One histidine gives this binding site its character. It sits on a helix of the target, an acylphosphatase from Lentisphaerota, and four side chains of the starting binder gather around it. Beside that helix runs a strand carrying isoleucines and a lysine, so the surface offers a polar landmark, some greasy patches and a positive charge. Acylphosphatases are small enzymes that hydrolyse acyl phosphates.

The binder is a nanobody, a single antibody domain that reaches its target mainly through three loops, CDR1, CDR2 and CDR3. Nothing here is measured in a laboratory: the structures are modelled, and each effect is called from how favorably a structure prediction model rates the interface.

The target, possibly one domain of a longer protein, reads: MKIQYEAYLVKITGRVTGVGFRYCTRDFVGQFSEVRGYVRNVASGEVEVLLQGKKEHLDVILAWLAHGPSYARVDEIKINIIPLSDELGYFKIK
The starting nanobody reads: DVQLQASGGGSVQAGGSLRLSCVASQNILSMLDIGWYRQVPGSQRERVALISLGRIYYAGSVEGRFTISRDNAKNSIYLQMNNLKPEDSAVYYCRALLDQLYWGQGTQVTVSS

Modelled complex:
């Protein structure tokens, strides 16, 4: 099996600000210690998540992000592939 | 871009059955999630049944009565709805996650007492 590393810039809209979405995302992503990147609020109702790591781990995270925590409502999600970066640290809230 | 076409809705008496179909314009094996949602007017869409990374999930209100399945050769998913109740009346939508969320057109299910 070939291990595949990827990086994604994910845009999420909905009732995703002011509802603990960033904290839940950090906690969920933290289960995958090798994943780098961040989660941040961009504007009211808009969250950005940058993910870099093993594709199999990122797929699990993306499937979770499409639903989020129970008190969030994810209306839209868009996943853009971006170049890998050596300058990303541990996953954090920005 | 992904197109989803849902069909199979209709009117049925309580206790009856219906089978919904959703045909995707792309290979459903490449999708992270594909499944069924429903919406009653004035309410938010709720998840009914989902296939996610090879696992199947059901809403508690439909578990044991509804069965999601897929036919990869036909790029289709199905929702078999048995023992239907009036509270199952809603517009049913299929949804898929690939590079973004894609929604099908709704199909109306009406269950009369």
């Amino acid at each position: 099996m070939k291990i595949q590393y990827e990086a994604y810039l994910v845009k999420i809209t909905g009732r995703v600000t002011g509802v603990g979405f960033r904290y839940c995302t950090r906690d969920f992503v933290g289960q995958f210690s090798e994943v780098r990147g961040y989660v941040r609020n961009v504007a009211s109702g808009e969250v950005e998540v940058l993910l870099q790591g093993k594709k199999e781990h990122l797929d699990v995270i993306l499937a979770w992000l499409a639903h989020g925590p129970s008190y969030a409502r994810v209306d839209e999600i868009k996943i853009n592939i971006i170049p890998l970066s050596d300058e990303l640290g541990y996953f954090k809230i920005k | 871009d992904v197109q989803l076409q849902a069909s199979g809705g209709g009117s049925v008496q309580a206790g009856g059955s219906l089978r919904l179909s959703c045909v995707a314009s792309q290979n459903i094996l490449s999708m992270l999630d594909i499944g069924w949602y429903r919406q009653v007017p004035g309410s938010q869409r709720e998840r009914v049944a989902l296939i996610s990374l090879g696992r199947i999930y059901y809403a508690g209100s439909v578990e044991g009565r509804f069965t999601i399945s897929r036919d990869n050769a036909k790029n289709s998913i199905y929702l078999q709805m048995n023992n239907l109740k009036p509270e199952d009346s809603a517009v049913y939508y299929c949804r898929a996650l690939l590079d973004q969320l894609y929604w099908g057109q709704g199909t109306q299910v009406t269950v009369s007492s």

Residues are numbered sequentially along each chain, not by an antibody scheme. In the starting model, the binder's Asp33 (CDR1) and Arg95 (CDR3) hydrogen-bond to the target's His67, while Arg47 (framework) and Leu50 (CDR2) pack against it. Leu32 and Leu53 lie on the helix around Asp59, Leu62 and Val60. In CDR3, Asp99 and Leu101 pair backbone to backbone with the target's Ile79 and Ile77. This design is the first reference, and each variant is compared with the reference of its moment.

The first variant carries Q100R. Gln100 sits in CDR3 and packs against the target's Lys78. The mutation likely favors complex formation, by a plain margin, and the variant becomes the reference. Arg100 still packs on Lys78, and the binder's Leu97 now reaches Ile77. Two positive side chains side by side would normally repel, so charge does not explain the gain, and the contacts offer only the extra Leu97 packing as a clue.

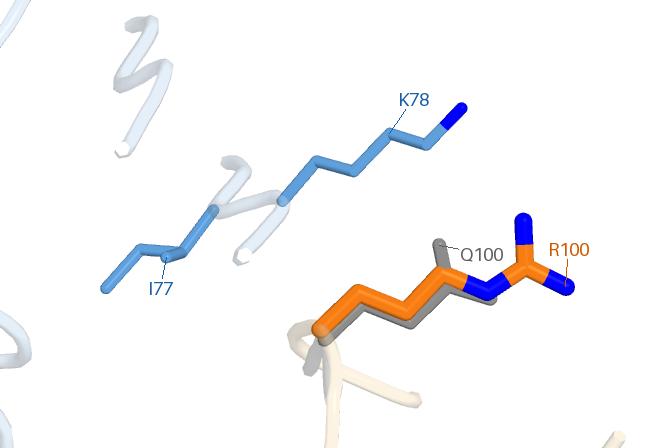
Q100R in close-up, with the old side chain gray, the new one orange, and the target's Ile77 and Lys78 blue. Here and below, any dashes link polar atoms that lie close in one sampled model; some don't hold up in repeat predictions, and the text doesn't count them.

Next comes L32I. Leu32, in CDR1, packs on Asp59 and Leu62 of the target's helix. The L32I form of the binder is predicted to grip the target much less tightly, so the reference stands. Ile32 keeps Leu62 but trades Asp59 for Ala63. Elsewhere, the binder loses Gln44's hydrogen bond to Arg15, Leu53's packing on Ala63 and Arg95's hydrogen bond to the backbone of Ala66. Leucine and isoleucine are equally greasy, so the difference probably lies in side-chain shape.

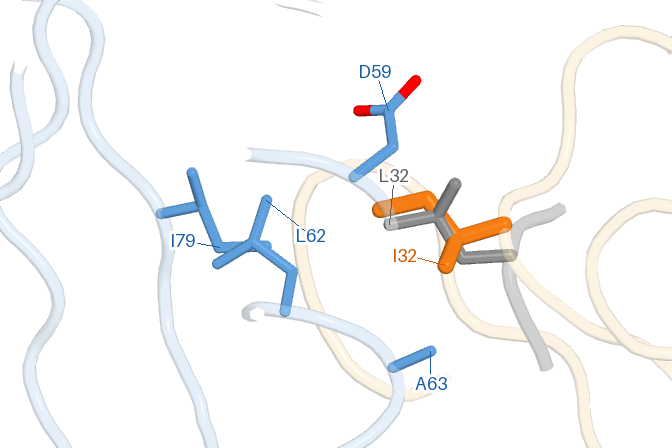
L32I in close-up, with the target's Asp59, Leu62, Ala63 and Ile79.

The third variant combines L32I, L50F, L53M and R95E. In the reference, Leu32 packs on Asp59 and Leu62, Leu50 on His67, and Leu53 on Val60 and Ala63, while Arg95 hydrogen-bonds to the backbone of Ala66. Against the reference, the four mutations together are predicted to leave the binder a far poorer binder, and they are not kept. The model cannot place any of the new side chains reliably. L32I alone already carries a large predicted cost, so the other three cannot be judged from this result.

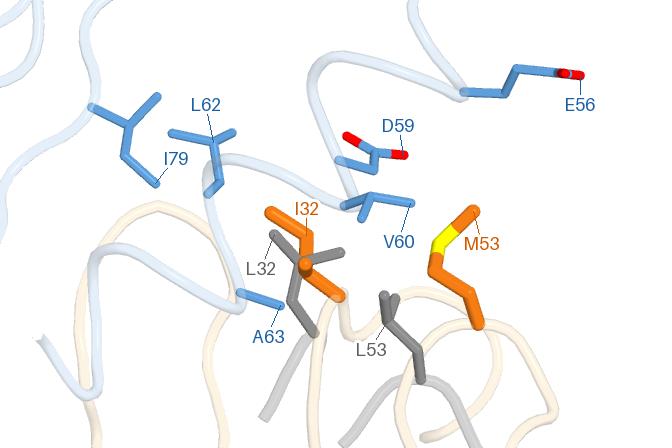
L32I and L53M in close-up, with the target's Glu56, Asp59, Val60, Leu62, Ala63 and Ile79.

L101Y changes a CDR3 leucine that packs on Val74, Glu76 and Ile77 and shares a backbone-to-backbone hydrogen bond with Ile77. In comparison to the reference, the binder carrying L101Y shows a predicted loss of affinity for the target, plain rather than large, and the reference is unchanged. Yet Tyr101 touches more: it packs on Ala66, Val74, Asp75, Glu76 and Ile77 and hydrogen-bonds to the backbone of Ala66, while Asp99 forms a salt bridge with Lys78. What disappears is the backbone pairing with Ile77, the hydrogen bonds of Asp33 and Tyr37 to His67, and that of Gln44 to Arg15. Perhaps the bulkier ring gains local contact at the expense of the polar network.

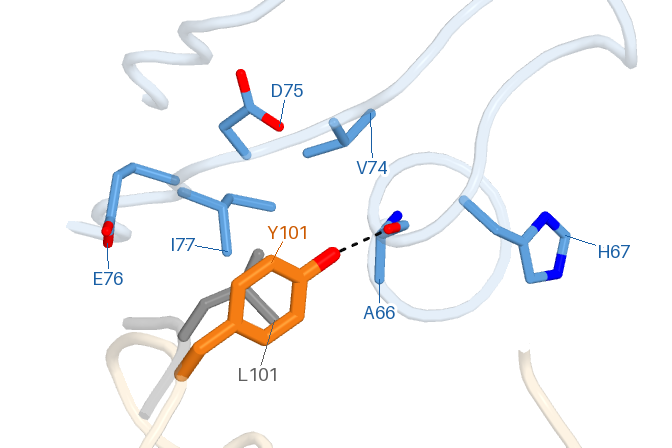
L101Y in close-up, with the target's Ala66, His67, Val74, Asp75, Glu76 and Ile77.

R100Y returns to position 100, where the reference's Arg100 packs on Lys78. This mutation likely disfavors complex formation, and strongly; Arg100 stays. The model does not settle on a dependable position for Tyr100, so no contact can be blamed. The swap removes a positive charge and adds an aromatic ring, but which of the two matters is unclear.

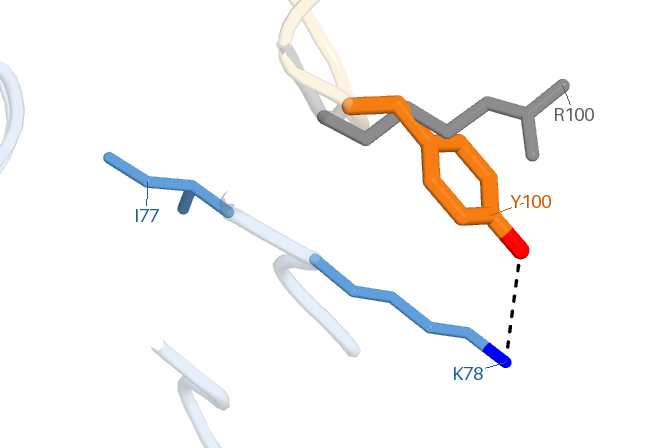
R100Y in close-up, with the target's Ile77 and Lys78.

R95L acts on the CDR3 arginine whose side chain hydrogen-bonds to the backbone of the target's Ala66. The R95L form of the binder is predicted to grip the target far less tightly, and the reference holds. Leu95 has no trustworthy placement in the model. One likely reason is simple: a leucine side chain cannot form hydrogen bonds, so the link to Ala66 cannot be replaced.

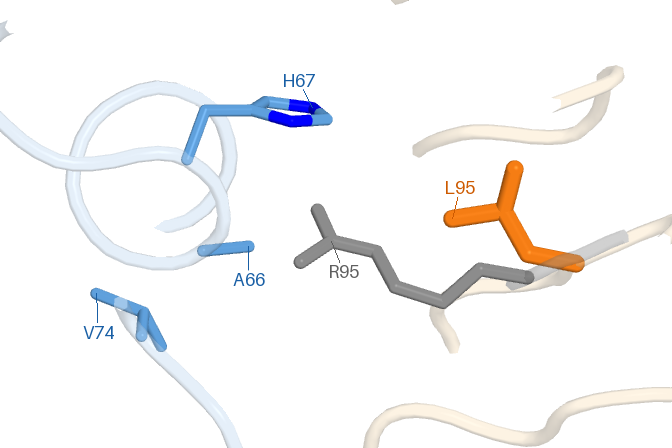
R95L in close-up, with the target's Ala66, His67 and Val74.

R95K changes the same arginine, with the same hydrogen bond at stake, but preserves the positive charge. Against the reference, R95K is predicted to leave the binder a much poorer binder, so Arg95 remains. Lys95 is not placed with any certainty either. Charge alone therefore seems insufficient here; the larger, differently shaped head of arginine may matter.

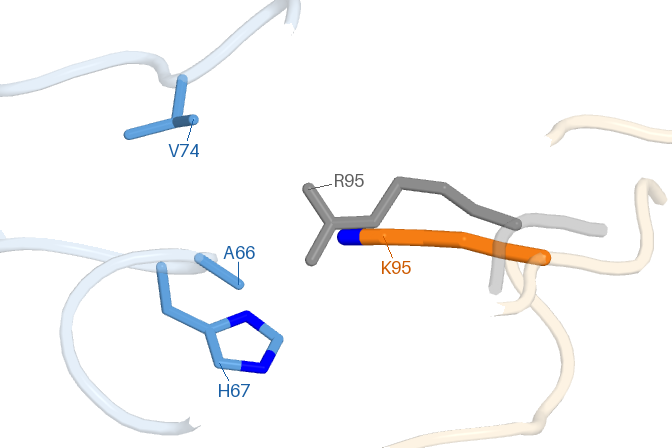
R95K in close-up, with the target's Ala66, His67 and Val74.

The next variant joins L53V, R95T, L97I and L98I. Leu53 packs on Val60 and Ala63, Arg95 hydrogen-bonds to Ala66's backbone, Leu97 packs on Ile77, and Leu98 only grazes Ile79. In comparison to the reference, the binder carrying all four shows a large predicted loss of affinity for the target, and none is carried forward. The model leaves all four new side chains uncertain. Losing Arg95 may contribute, given the two single mutations there, but nothing separates its share from the rest.

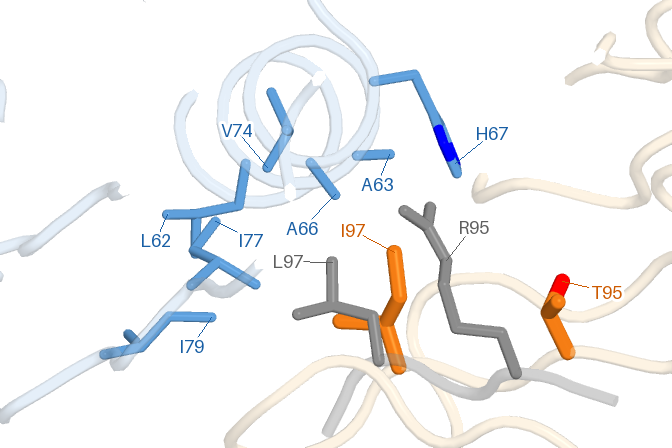
L97I and R95T in close-up, with the target's Leu62, Ala63, Ala66, His67, Val74, Ile77 and Ile79.

L98N tests the CDR3 leucine at the edge of the interface, whose only contact is that slight touch on Ile79. The mutation likely disfavors complex formation, by a large margin, and the reference does not move. Asn98 makes the same marginal contact, but Leu97 no longer packs on Ile77. Asparagine is polar where leucine is greasy, so position 98 may influence the loop more than it influences the target directly.

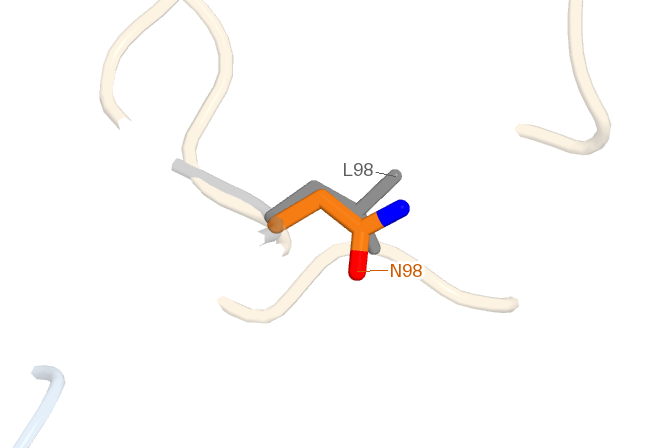
L98N in close-up, with no target residue near enough to be drawn.

L98D places a negative charge at that same position, again replacing a leucine with little more than a brush against Ile79. The L98D form of the binder is predicted to grip the target much less tightly, leaving Leu98 in the reference. Asp98 cannot be located confidently. As with asparagine, a small polar side chain appears unwelcome, though the contacts do not show why.

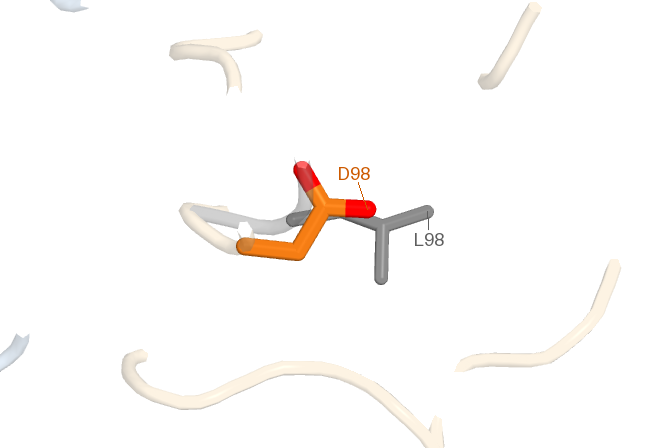
L98D in close-up, the variant laid onto the earlier design's pose, with no target residue near enough to be drawn.

M31L moves to CDR1, to a methionine with no lasting contact with the target. Against the reference, M31L is predicted to leave the binder a poorer binder, a plain step down, and it is set aside. Leu31 makes no lasting contact either, but Leu97's packing on Ile77 is gone. Any effect must therefore be indirect, and the contacts do not reveal its route.

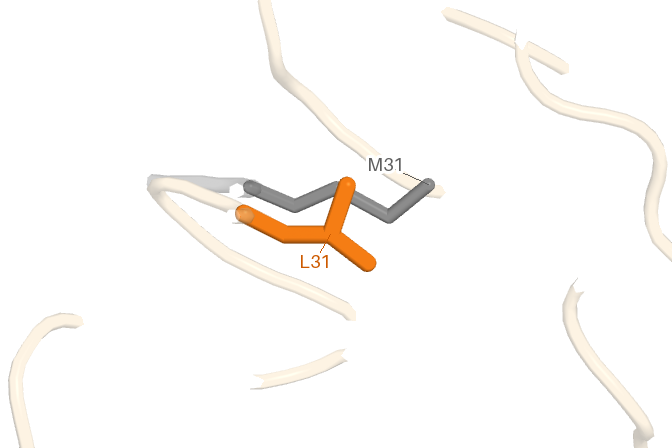
M31L in close-up, with no target residue near enough to be drawn.

Another variant carries D33Q, L50T, D99E and R100Y. Asp33 hydrogen-bonds to His67, Leu50 packs on that histidine, Asp99 pairs through its backbone with Ile79, and Arg100 packs on Lys78. In comparison to the reference, the binder carrying these mutations shows a predicted loss of affinity for the target, of plain size, and the reference persists. Gln33 hydrogen-bonds to the backbone of Ala63 instead, and Thr50 finds no stable partner. Glu99 and Tyr100 keep the contacts of their predecessors. Tyr37's hydrogen bond to His67 and Leu53's packing on Ala63 also vanish. The weakened hold on His67 may explain the drop, but the responsible mutation cannot be singled out.

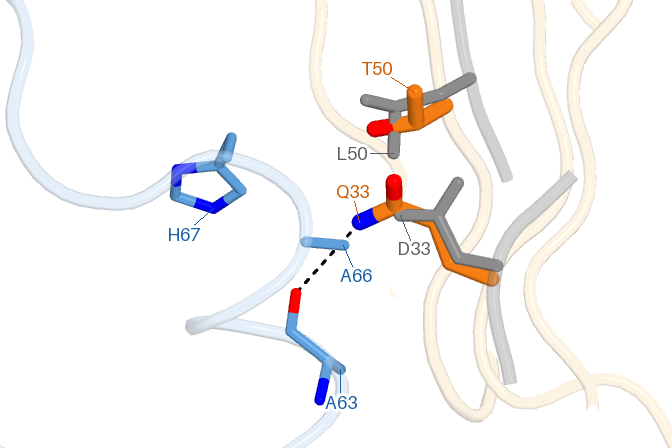
D33Q and L50T in close-up, with the target's Ala63, Ala66 and His67.

L32I, L50Q, L97T and L101P come together next. The old residues are four leucines: Leu32 on Asp59 and Leu62, Leu50 on His67, Leu97 on Ile77, and Leu101 on Val74, Glu76 and Ile77, with its backbone bond to Ile77. This combination likely disfavors complex formation, and strongly, so all four leucines stay. None of the replacements has a reliable position. L32I is costly by itself in the predictions, so the other three remain unjudged.

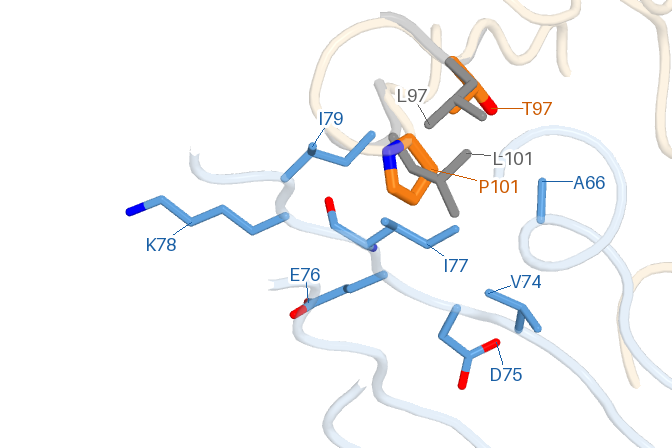
L101P and L97T in close-up, the variant laid onto the earlier design's pose, with the target's Ala66, Val74, Asp75, Glu76, Ile77, Lys78 and Ile79.

R95E reverses the charge at position 95, where Arg95 hydrogen-bonds to the backbone of Ala66. The R95E form of the binder is predicted to grip the target less tightly, by a plain margin, and is not adopted. Glu95 has no lasting contact with the target, while Gln44's hydrogen bond to Arg15 and Leu97's packing on Ile77 are lost too. The missing Ala66 link is a plausible cause.

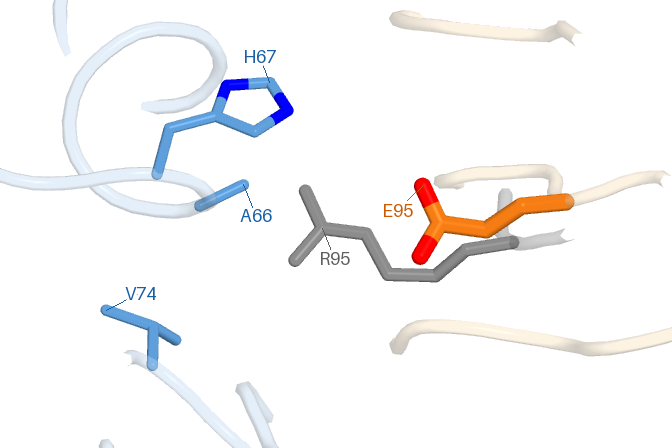
R95E in close-up, with the target's Ala66, His67 and Val74.

The following variant combines D33L, S52K, L53F and D99E. Asp33 hydrogen-bonds to His67, Ser52 (CDR2) lightly touches Ala63, Leu53 packs on Val60 and Ala63, and Asp99 pairs backbone to backbone with Ile79. Against the reference, this set is predicted to leave the binder a far poorer binder, and it goes no further. The model is unsure of every new side chain. Leucine cannot renew Asp33's hydrogen bond to His67, which may hurt, but the four effects are inseparable.

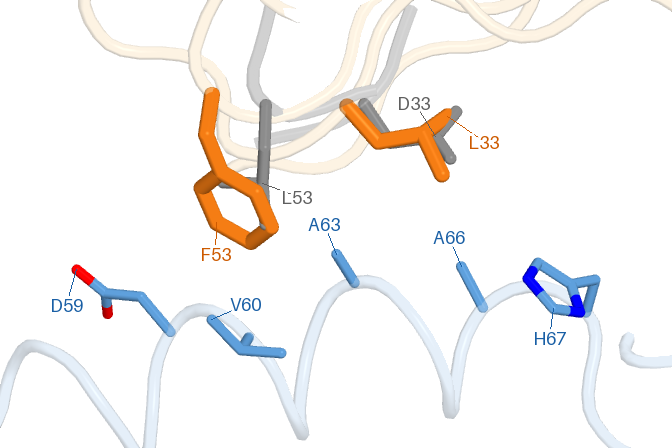
L53F and D33L in close-up, with the target's Asp59, Val60, Ala63, Ala66 and His67.

L98Y puts a large aromatic ring where Leu98 lightly meets Ile79. In comparison to the reference, the binder carrying L98Y shows a predicted gain in affinity for the target, of plain size, and becomes the new reference. Tyr98 touches Ile79 no more than leucine does. Asp33 now packs on Ala66, while Tyr37 loses its hydrogen bond to His67. These small exchanges do not account for the gain; the ring's size may help indirectly.

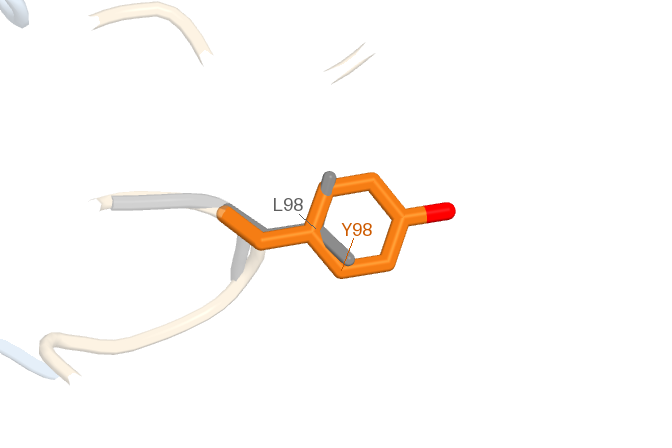
L98Y in close-up, with no target residue near enough to be drawn.

M31F revisits the CDR1 methionine, still without a lasting target contact. This mutation likely disfavors complex formation, by a large margin, so Met31 is retained. Phe31 does not engage the target either. Tyr37 regains its hydrogen bond to His67 and Leu53 packs on Asp59, but Asp33 stops packing on Ala66 and His67. A bulky ring may disturb the neighboring Asp33, though that is only an inference.

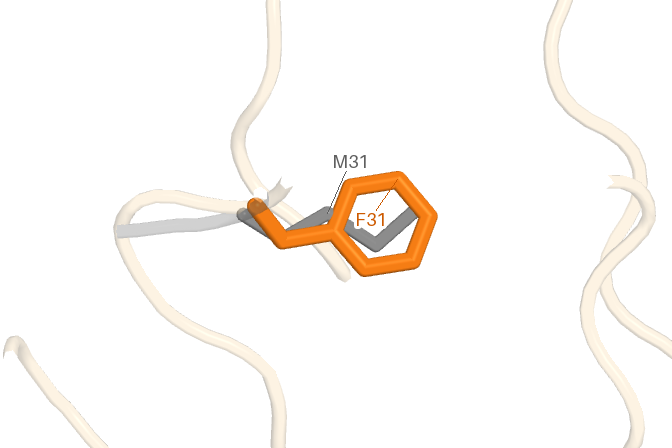
M31F in close-up, with no target residue near enough to be drawn.

D33E, R95Y, D99N and L101I arrive together. Asp33 packs on Ala66 and His67 and hydrogen-bonds to His67; Arg95 hydrogen-bonds to the backbones of Ala66 and Val74; Asp99 pairs through its backbone with Ile79; Leu101 packs on Val74, Glu76 and Ile77 and pairs with Ile77. The form of the binder with all four is predicted to grip the target more tightly, by a plain margin, and it replaces the reference. Glu33 keeps its hydrogen bond to His67 and packs on Ala63 as well as His67. Tyr95 makes only glancing contact with Ala66 and His67, Asn99 preserves the backbone pairing, and Ile101 packs on Ile77 alone. Leu53 gains Asp59, and Leu97 shifts from Ile77 to Ala66. Keeping an acid beside the histidine may help, but no single mutation can claim the gain.

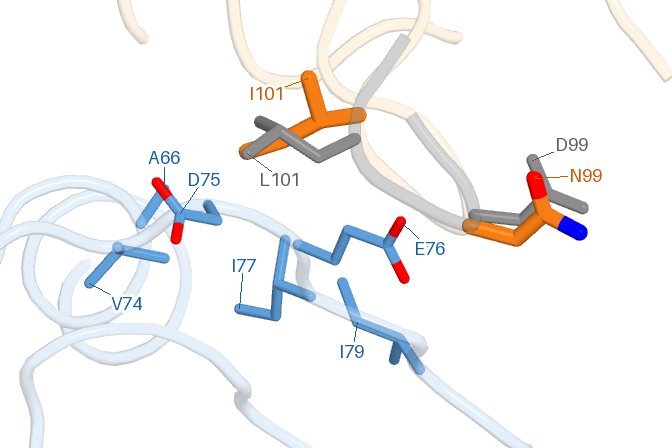
L101I and D99N in close-up, with the target's Ala66, Val74, Asp75, Glu76, Ile77 and Ile79.

This last variant is the best design overall, with a large predicted improvement over the start. It carries Q100R, L98Y, D33E, R95Y, D99N and L101I: DVQLQASGGGSVQAGGSLRLSCVASQNILSMLEIGWYRQVPGSQRERVALISLGRIYYAGSVEGRFTISRDNAKNSIYLQMNNLKPEDSAVYYCYALYNRIYWGQGTQVTVSS

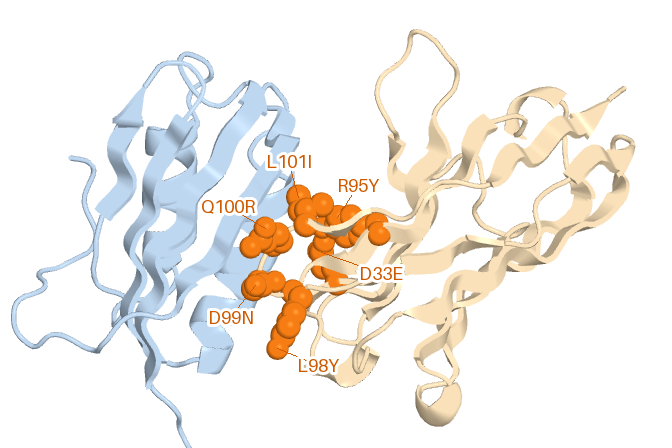
The whole final complex, with the target pale blue, the binder pale orange, and the side chains that differ from the start as orange spheres.

What does this target want from a binder? Above all, the predictions favor an acid at position 33 facing His67. Aspartate and glutamate both hold that histidine, whereas glutamine and leucine appear only in losing combinations. Arg47 also packs on and hydrogen-bonds to His67 in the final model, though no variant tests it.

Along the helix, the predictions favor leucine at position 32, since isoleucine alone is costly. Leucine at 53 covers Asp59, Val60 and Ala63; methionine, valine and phenylalanine there occur only in losing groups, so the preference is tentative. The same caution applies to Leu97, which alternates between Ile77 and Ala66.

Along the strand, arginine at 100 is favored over glutamine and tyrosine, despite the nearby Lys78. Position 99 contributes through its backbone to Ile79, and aspartate, glutamate and asparagine can all keep that pairing. Position 101 suits a compact greasy side chain: tyrosine alone lowers the prediction, while isoleucine belongs to a winning group.

Two positions matter with little or no direct contact. Position 98 favors tyrosine over leucine and disfavors asparagine and aspartate, and Met31 is best left alone. Position 95 stays open: leucine, lysine and glutamate each lose to arginine, yet tyrosine sits in the best design, where its own effect is unknown. Finally, more contacts do not guarantee a better prediction, as L101Y shows.